# Designing a minibinder against ZntR

The surface of ZntR covered by the binder was largely helical, with exposed tyrosine and leucine side chains among charged residues, and strands and loops alongside. This target is an HTH-type transcriptional regulator from Escherichia coli.

Target sequence: MYRIGELAKMAEVTPDTIRYYEKQQMMEHEVRTEGGFRLYTESDLQRLKFIRHARQLGFSLESIRELLSIRIDPEHHTCQESKGIVQERLQEVEARIAELQSMQRSLQRLNDACCGTAHSSVYCSILEALEQGASGVKSGC

The 86-residue starting minibinder could not be placed on it with confidence.

Starting sequence: HSSSSSSSPSSSLKLAIMRILDRQMNRPMDEFIDAFGGANANGNGDDDGDDEYNENDTPEMRREKRAMYAQGDALQKLYDYYKSLP

Co-folded model of the target and the binder:
């Protein structure tokens, strides 16, 4: 059995983080001592580590709740359910990568509009493209 | 018309809204951890009786934590509302 401070140290989080997870119904303490201290089990430590690892991958609170429900009762859930949650997160990451790649291409076109010389028209070309919305980049060279 | 159903185009919009809300629910938690989750390694951890707050919190810190909890709760309720739509 661990007190909240011990649990926090072992999972590399803070007690306030554990309190927040309890507020969000992602963690529960097993019992309280007569002094009112929360007590947690080894299973609670593993649950907390699971939550922390999923947060590091950018899973949302709702996705983590779904993963936890599967983890608690694996005999009534399929591997396809967990895979679906991971696939959804992966699609979000892939969509973000596509957005960043589109931004990279636009910035590359703006950069290429500059010939690398002090031509005033080249400088105006970049500013003009930003004025009109960067999607309409014109080559200065 | 399309707003009366969540099965086709409203299903895609519903999912987009739920993803936005889900992200917004994570922001109060991240701000909470950044603001109050700093490494405070005072021995056996905090004396955490029955309170949902640290006993050493100032009144302002308690108000701020309460506001962040309320924000997360409100976003969760809105998320659950959209999830329940057909």
């Amino acid at each position: 059995m661990y007190r909240i401070g011990e649990l926090a140290k072992m999972a590399e989080v803070t007690p306030d983080t554990i309190r927040y997870y309890e507020k969000q119904q992602m963690m529960e303490h097993e019992v309280r001592t007569e002094g009112g201290f929360r007590l947690y089990t080894e299973s609670d430590l593993q649950r907390l580590k699971f939550i922390r690892h999923a947060r590091q991958l950018g899973f949302s609170l709702e996705s983590i709740r779904e993963l936890l429900s599967i983890r608690i009762d694996p005999e009534h859930h399929t591997c396809q359910e967990s895979k679906g949650i991971v696939q959804e997160r992966l699609q979000e990451v892939e969509a973000r990568i596509a957005e960043l790649q589109s931004m990279q291409r636009s910035l590359q076109r703006l950069n290429d509009a500059c010939c690398g010389t002090a031509h005033s028209s080249v400088y105006c070309s970049i500013l003009e493209a930003l004025e009109q919305g960067a999607s309409g980049v014109k080559s200065g060279c | 018309h399309s707003s009366s159903s969540s099965s086709s185009p409203s299903s895609s919009l519903k999912l987009a809204i739920m993803r936005i809300l889900d992200r917004q629910m994570n922001r109060p938690m991240d701000e909470f951890i950044d603001a109050f989750g700093g490494a405070n390694a005072n021995g056996n951890g905090d004396d955490d009786g029955d309170d949902e707050y640290n006993e050493n919190d100032t009144p302002e810190m308690r108000r701020e934590k309460r506001a962040m909890y309320a924000q997360g709760d409100a976003l969760q309720k809105l998320y659950d509302y959209y999830k329940s739509l057909p």

All structures were predicted, and every effect came from comparing modelled interfaces rather than from measurement. Each variant was compared with the parent sequence, meaning the best design up to that point, and all substitutions were in the binder.

## 1. N26T, Q76R and Y79F

The first variant combined N26T in helix 1 with Q76R and Y79F in helix 2, where the original residues had no assignable contacts. With these substitutions, predicted binding was far better, and the variant became the parent sequence.

T26 rested against target S60 and hydrogen-bonded to the backbone of target L61. R76 formed a salt bridge with target E62, despite lying against the like-charged target R65, and F79 also touched that glutamate. Gripping one patch with both helices may have settled the binder, although no single substitution could be credited.

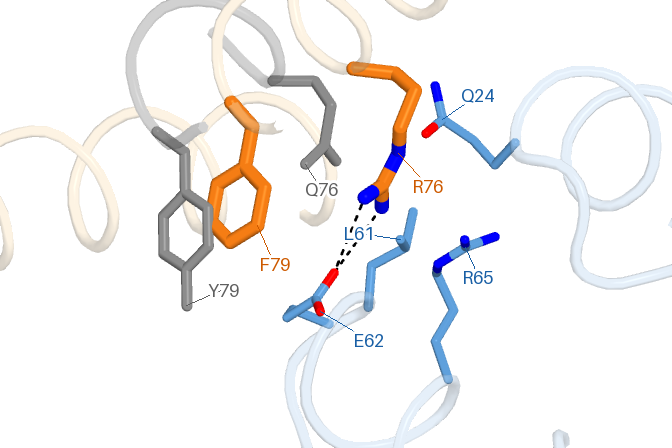
Q76R and Y79F, with old side chains in gray, new ones in orange, and target Q24, L61, E62 and R65 in blue. In every panel, a dashed line is a polar contact in that particular model; the text follows the consensus of the predictions, so the two can differ.

## 2. T26F, Y69F and R76Q

T26F replaced the threonine beside target S60 and L61, Y69F removed the hydroxyl from a ring touching target Y20 and K23, and R76Q took away the charge paired with target E62. Judging by the prediction, the combination probably impaired binding severely, and it was discarded.

The binder no longer had a reliable position. Phenylalanine at 26 may have been too bulky so near the target backbone, but the other substitutions could also have contributed.

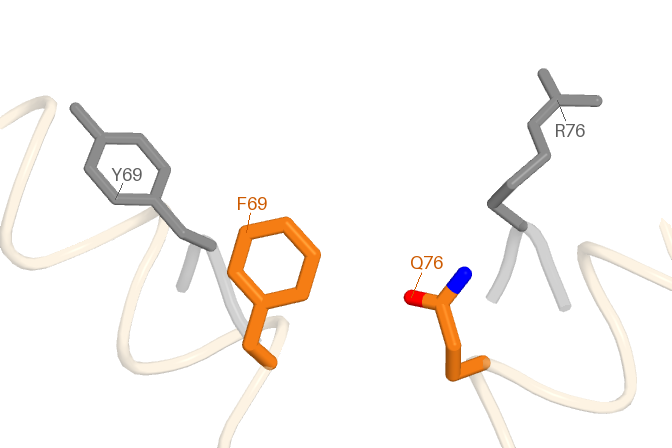
R76Q and Y69F, with the parent binder overlaid on the variant.

## 3. M29T

M29, in helix 1, lay among target Y20, Y21, R55 and L61. The M29T substitution greatly reduced predicted affinity, so methionine stayed.

The model could not settle on a complex. A long, flexible methionine can fill the space between aromatic and aliphatic side chains, and the short, polar, branched threonine probably could not reach.

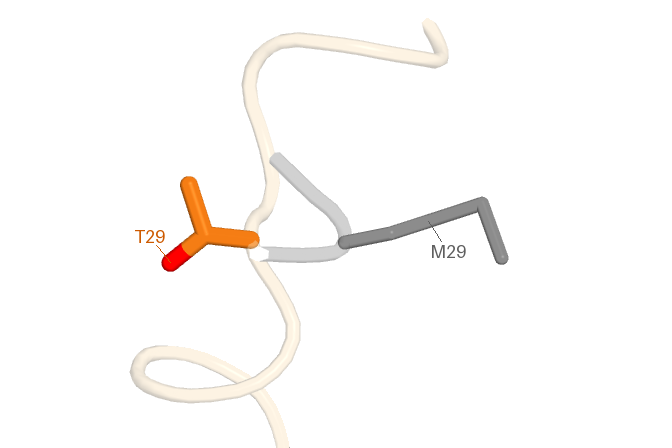
M29T, with the parent binder superposed on the variant.

## 4. G38T

G38, in the binder's loop, had no consistent target partner. With G38T, binding was expected to be comparable, and the parent sequence was kept.

T38 found no steady partner either, which probably explained the tolerance. Elsewhere, binder F32 took over from I33 against target D16 and T17.

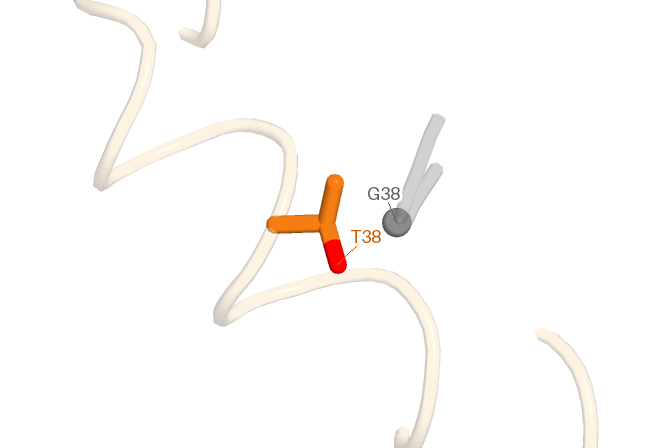
G38T, shown after aligning the parent binder with the variant.

## 5. T26F, E52H and M68Y

T26F again altered the residue beside target S60 and L61. E52H replaced a loop glutamate paired with target K23, and M68Y a helix 2 methionine that grazed target Y20. Together they probably weakened binding greatly, according to the model, and none was retained.

No trustworthy arrangement emerged. T26F had now appeared in two such variants, which made it a suspect without isolating its effect.

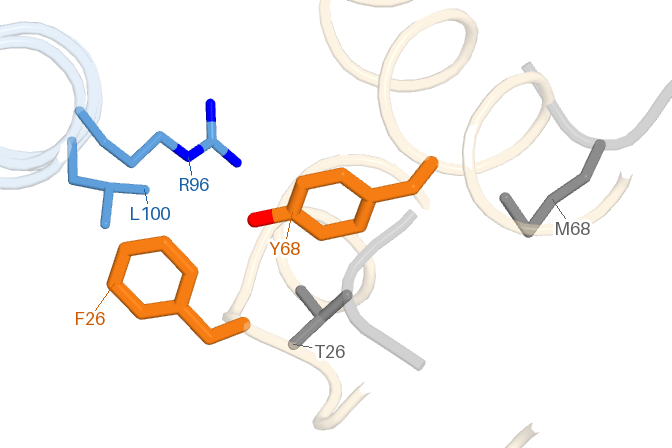
T26F and M68Y with target R96 and L100, the parent binder overlaid on the variant.

## 6. M25W and G49W

M25 in helix 1 made a backbone hydrogen bond with target Y20, while loop residue G49 had no regular contact. The M25W and G49W substitutions were roughly neutral for predicted affinity and were not carried forward.

The binder shifted. W25 hydrogen-bonded to target Q24 and lay against target L61, E62 and R65, while W49 reached target R32 and G36. Binder P28 and I33 lost their hold on target Y20, so the large rings may simply have traded one set of contacts for another.

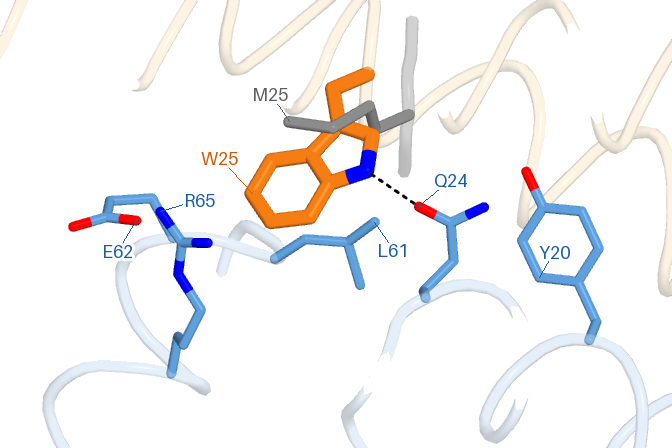
M25W with target Y20, Q24, L61, E62 and R65.

## 7. D51E, E52Q and Y53Q

These substitutions changed consecutive loop residues. D51 made a backbone hydrogen bond with target R19, E52 paired with target K23, and Y53 brushed target R19. With all three replaced, binding was expected to be far poorer, and the parent sequence stood.

The binder's placement became uncertain. Losing a negative charge beside this basic patch may have mattered, as might a change in the loop's shape.

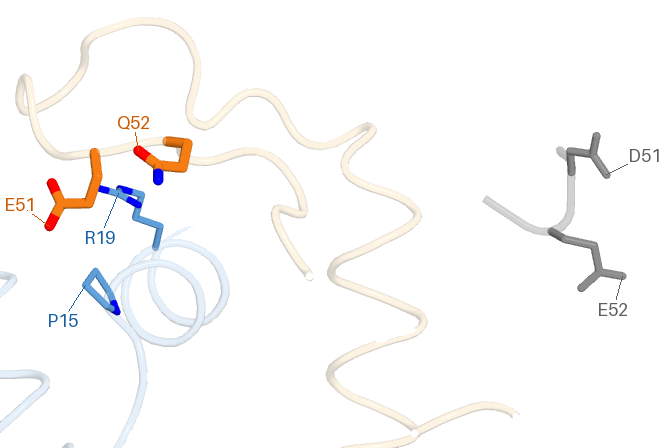
D51E and E52Q with target P15 and R19, the parent binder superposed on the variant.

## 8. G72S

G72S added a small side chain in helix 2, where glycine made a backbone hydrogen bond with target Q24. In the prediction it probably impaired binding severely, so glycine was kept.

No dependable complex remained. Serine is ordinarily more comfortable in a helix than glycine, so the likelier difficulty was a lack of room where the helix approached the target.

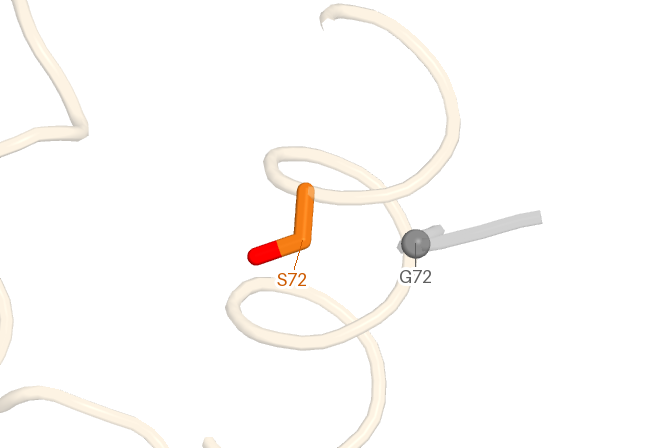
G72S, with the parent binder aligned to the variant.

## 9. D30P

D30, in helix 1, formed a salt bridge with target R55. The D30P substitution sharply reduced computed affinity and was rejected.

The interface could no longer be modelled confidently. Proline removes the charge and cannot donate a helical backbone hydrogen bond, so either the lost pairing or a distorted helix could have been responsible.

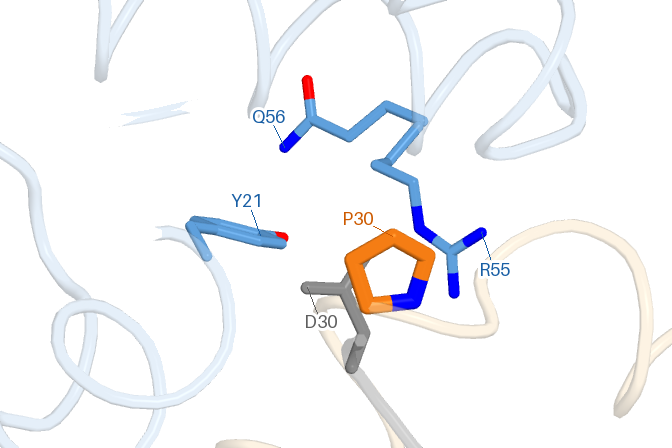
D30P with target Y21, R55 and Q56.

## 10. T26E and E52Y

T26E put an acid in place of the threonine touching target S60 and L61, and E52Y removed the acid paired with target K23. With both made, predicted binding was comparable, and the parent sequence was unchanged.

In a shifted complex, E26 formed a salt bridge with target R55 and touched target L61, while Y52 lay against target P15, D16 and R19. Neither threonine at 26 nor an acid at 52 therefore seemed indispensable when other contacts were available.

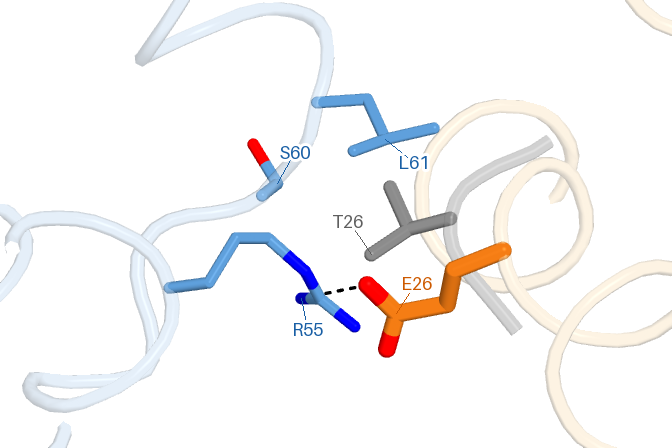
T26E with target R55, S60 and L61.

## 11. G49N and E52D

G49N gave a side chain to a loop position without a steady partner, and E52D shortened the acid facing target K23. The pair probably improved binding, by the model's estimate, and the variant became the parent sequence.

D52 formed salt bridges with both K23 and R38 of the target, whereas N49 only grazed target F37. Binder N54 also gained hydrogen bonds to target D16 and R19. The shorter acid may have drawn the loop closer, although its effect was not separated from that of G49N.

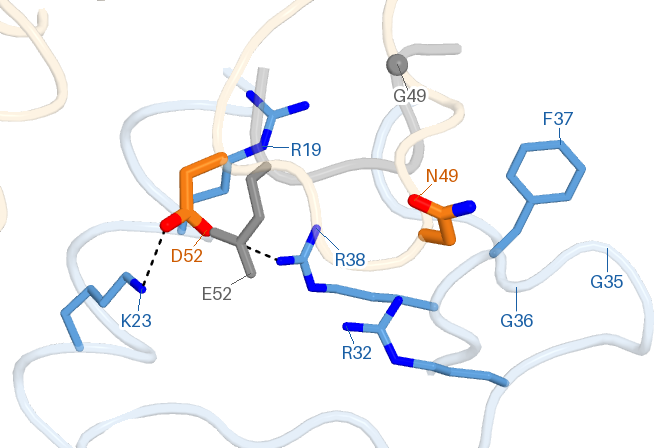
E52D and G49N with target R19, K23, R32, G35, G36, F37 and R38.

## 12. N54G

Loop residue N54 now hydrogen-bonded to target D16 and R19. The N54G substitution was about neutral with respect to predicted affinity, and asparagine stayed.

G54 only skimmed target R19, but binder D47 gained a salt bridge with target R38, and binder A41 met target T14. The flexible loop apparently compensated for the missing bonds.

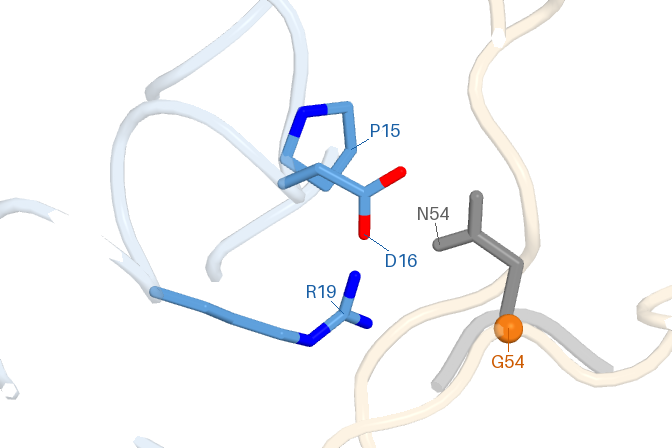
N54G with target P15, D16 and R19.

## 13. E31A, N54G and G72S

E31A changed a helix 1 residue with no lasting target contact. N54G removed the side chain beside target D16 and R19, and G72S replaced the glycine bonded to target Q24. With these made, binding was predicted to be much poorer, and the variant was dropped.

The binder lacked a well-defined position. G72S was the likeliest cause, since it had been damaging alone whereas N54G had been tolerated, though a role for E31A could not be excluded.

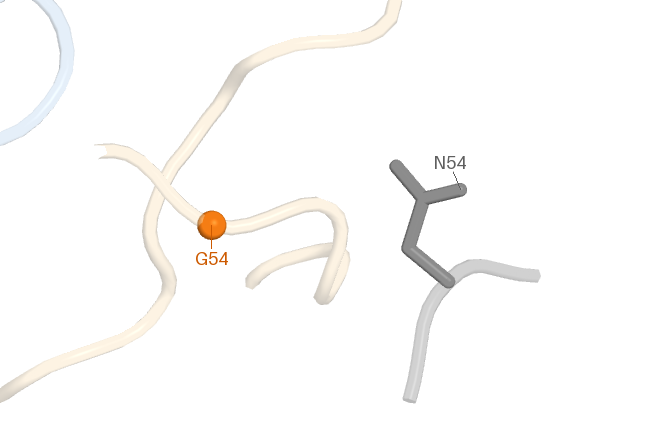
N54G, with the parent binder overlaid on the variant.

## 14. P28A

P28A replaced a helix 1 proline that rested on target Y20. The prediction indicated that it probably improved binding greatly, and the variant became the parent sequence.

A28 itself hardly reached target Y20, but its neighbours rearranged. Binder M25 lost its backbone bond to target Y20 and met target L61, while binder M29 left target T17 and settled against target R55 and L61. Alanine favors helices, so it may have let this segment present its methionines more effectively.

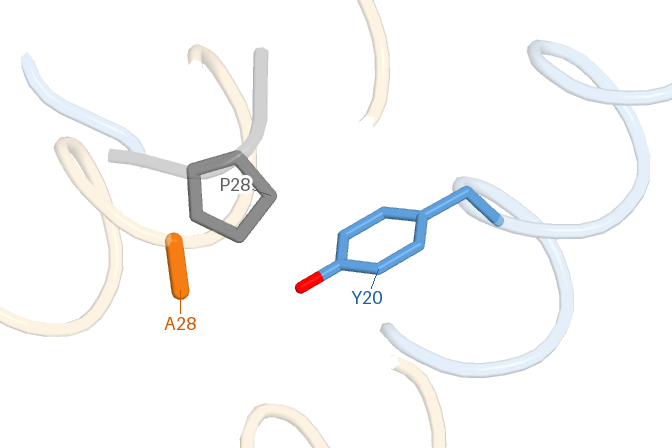
P28A with target Y20.

## 15. F36Y, Y69W and R76Y

F36 in helix 1 touched target D16 and made a backbone hydrogen bond with target T14, and Y69 lay on target Y20 and K23. R76 by now hydrogen-bonded to the backbone of target K23 and touched target Q24, Q25 and R65. The F36Y, Y69W and R76Y substitutions left modelled affinity about the same and were not adopted.

Y36 and W69 kept their predecessors' contacts, suggesting that these sites accepted different aromatic rings. Y76 hydrogen-bonded to target Q25 and stayed against target R65.

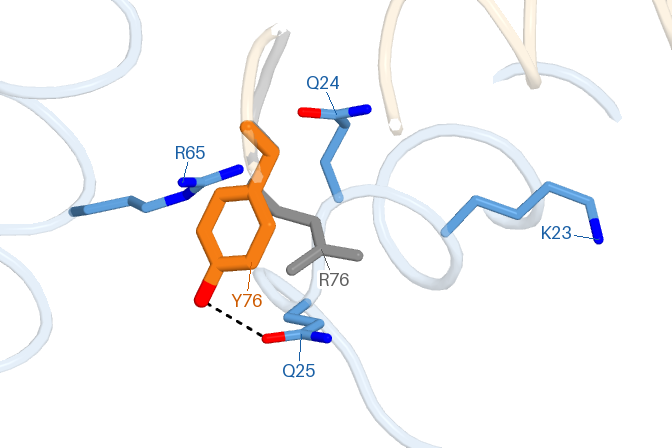
R76Y with target K23, Q24, Q25 and R65.

## 16. S11A, D51N and R76Q

S11A changed a helix 1 residue without a steady partner. D51N neutralized an acid by then paired with target R32 and R38, and R76Q shortened the residue beside target K23, Q24, Q25 and R65. With all three made, binding was expected to be comparable, and the parent sequence remained.

A11 made no consistent contact, N51 only brushed target R19 and R38, and Q76 hydrogen-bonded to target R65. The contacts did not clearly explain why losing the salt bridges cost so little. Binder G72 also lost its bond to target Q24, hinting that glycine's small size mattered more than that bond.

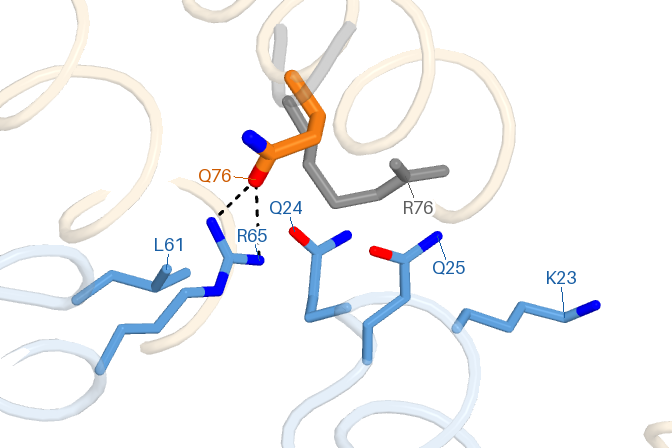
R76Q with target K23, Q24, Q25, L61 and R65.

## What ZntR wants from a binder

The best design was variant 14, carrying N26T, P28A, G49N, E52D, Q76R and Y79F. It had a confidently modelled interface and was predicted to bind far better than the start.

Final sequence: HSSSSSSSPSSSLKLAIMRILDRQMTRAMDEFIDAFGGANANGNGDDDNDDDYNENDTPEMRREKRAMYAQGDALRKLFDYYKSLP

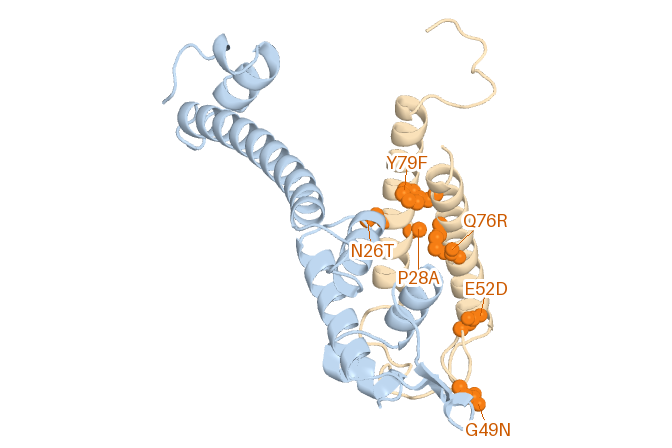
The final complex, with the target in pale blue, the binder in pale orange and side chains that differ from the start as orange spheres.

The predictions favored a first helix that laid hydrophobic M25, M29, F32 and I33 across the target patch formed by Y20, Y21, R55 and L61. Around them, binder T26 bonded to the target backbone and D30 paired with target R55. Methionine was strongly preferred to threonine at 29, and proline was best avoided at both 28 and 30. Phenylalanine at 26 remained suspect, though it was never tested alone.

In helix 2, the predictions favored glycine at 72, where even serine was costly. An aromatic residue at 69 covered target Y20 and K23, F79 and K83 met target E62, and D80 paired with target R65. Position 76 accepted tyrosine or glutamine in the later combinations.

In the loop, the favored design set acidic D47, D51 and D52 against the target's basic R3, K23, R32 and R38. Individual loop contacts often appeared replaceable, but changing 51 to 53 together was strongly disfavored in the one combination tried.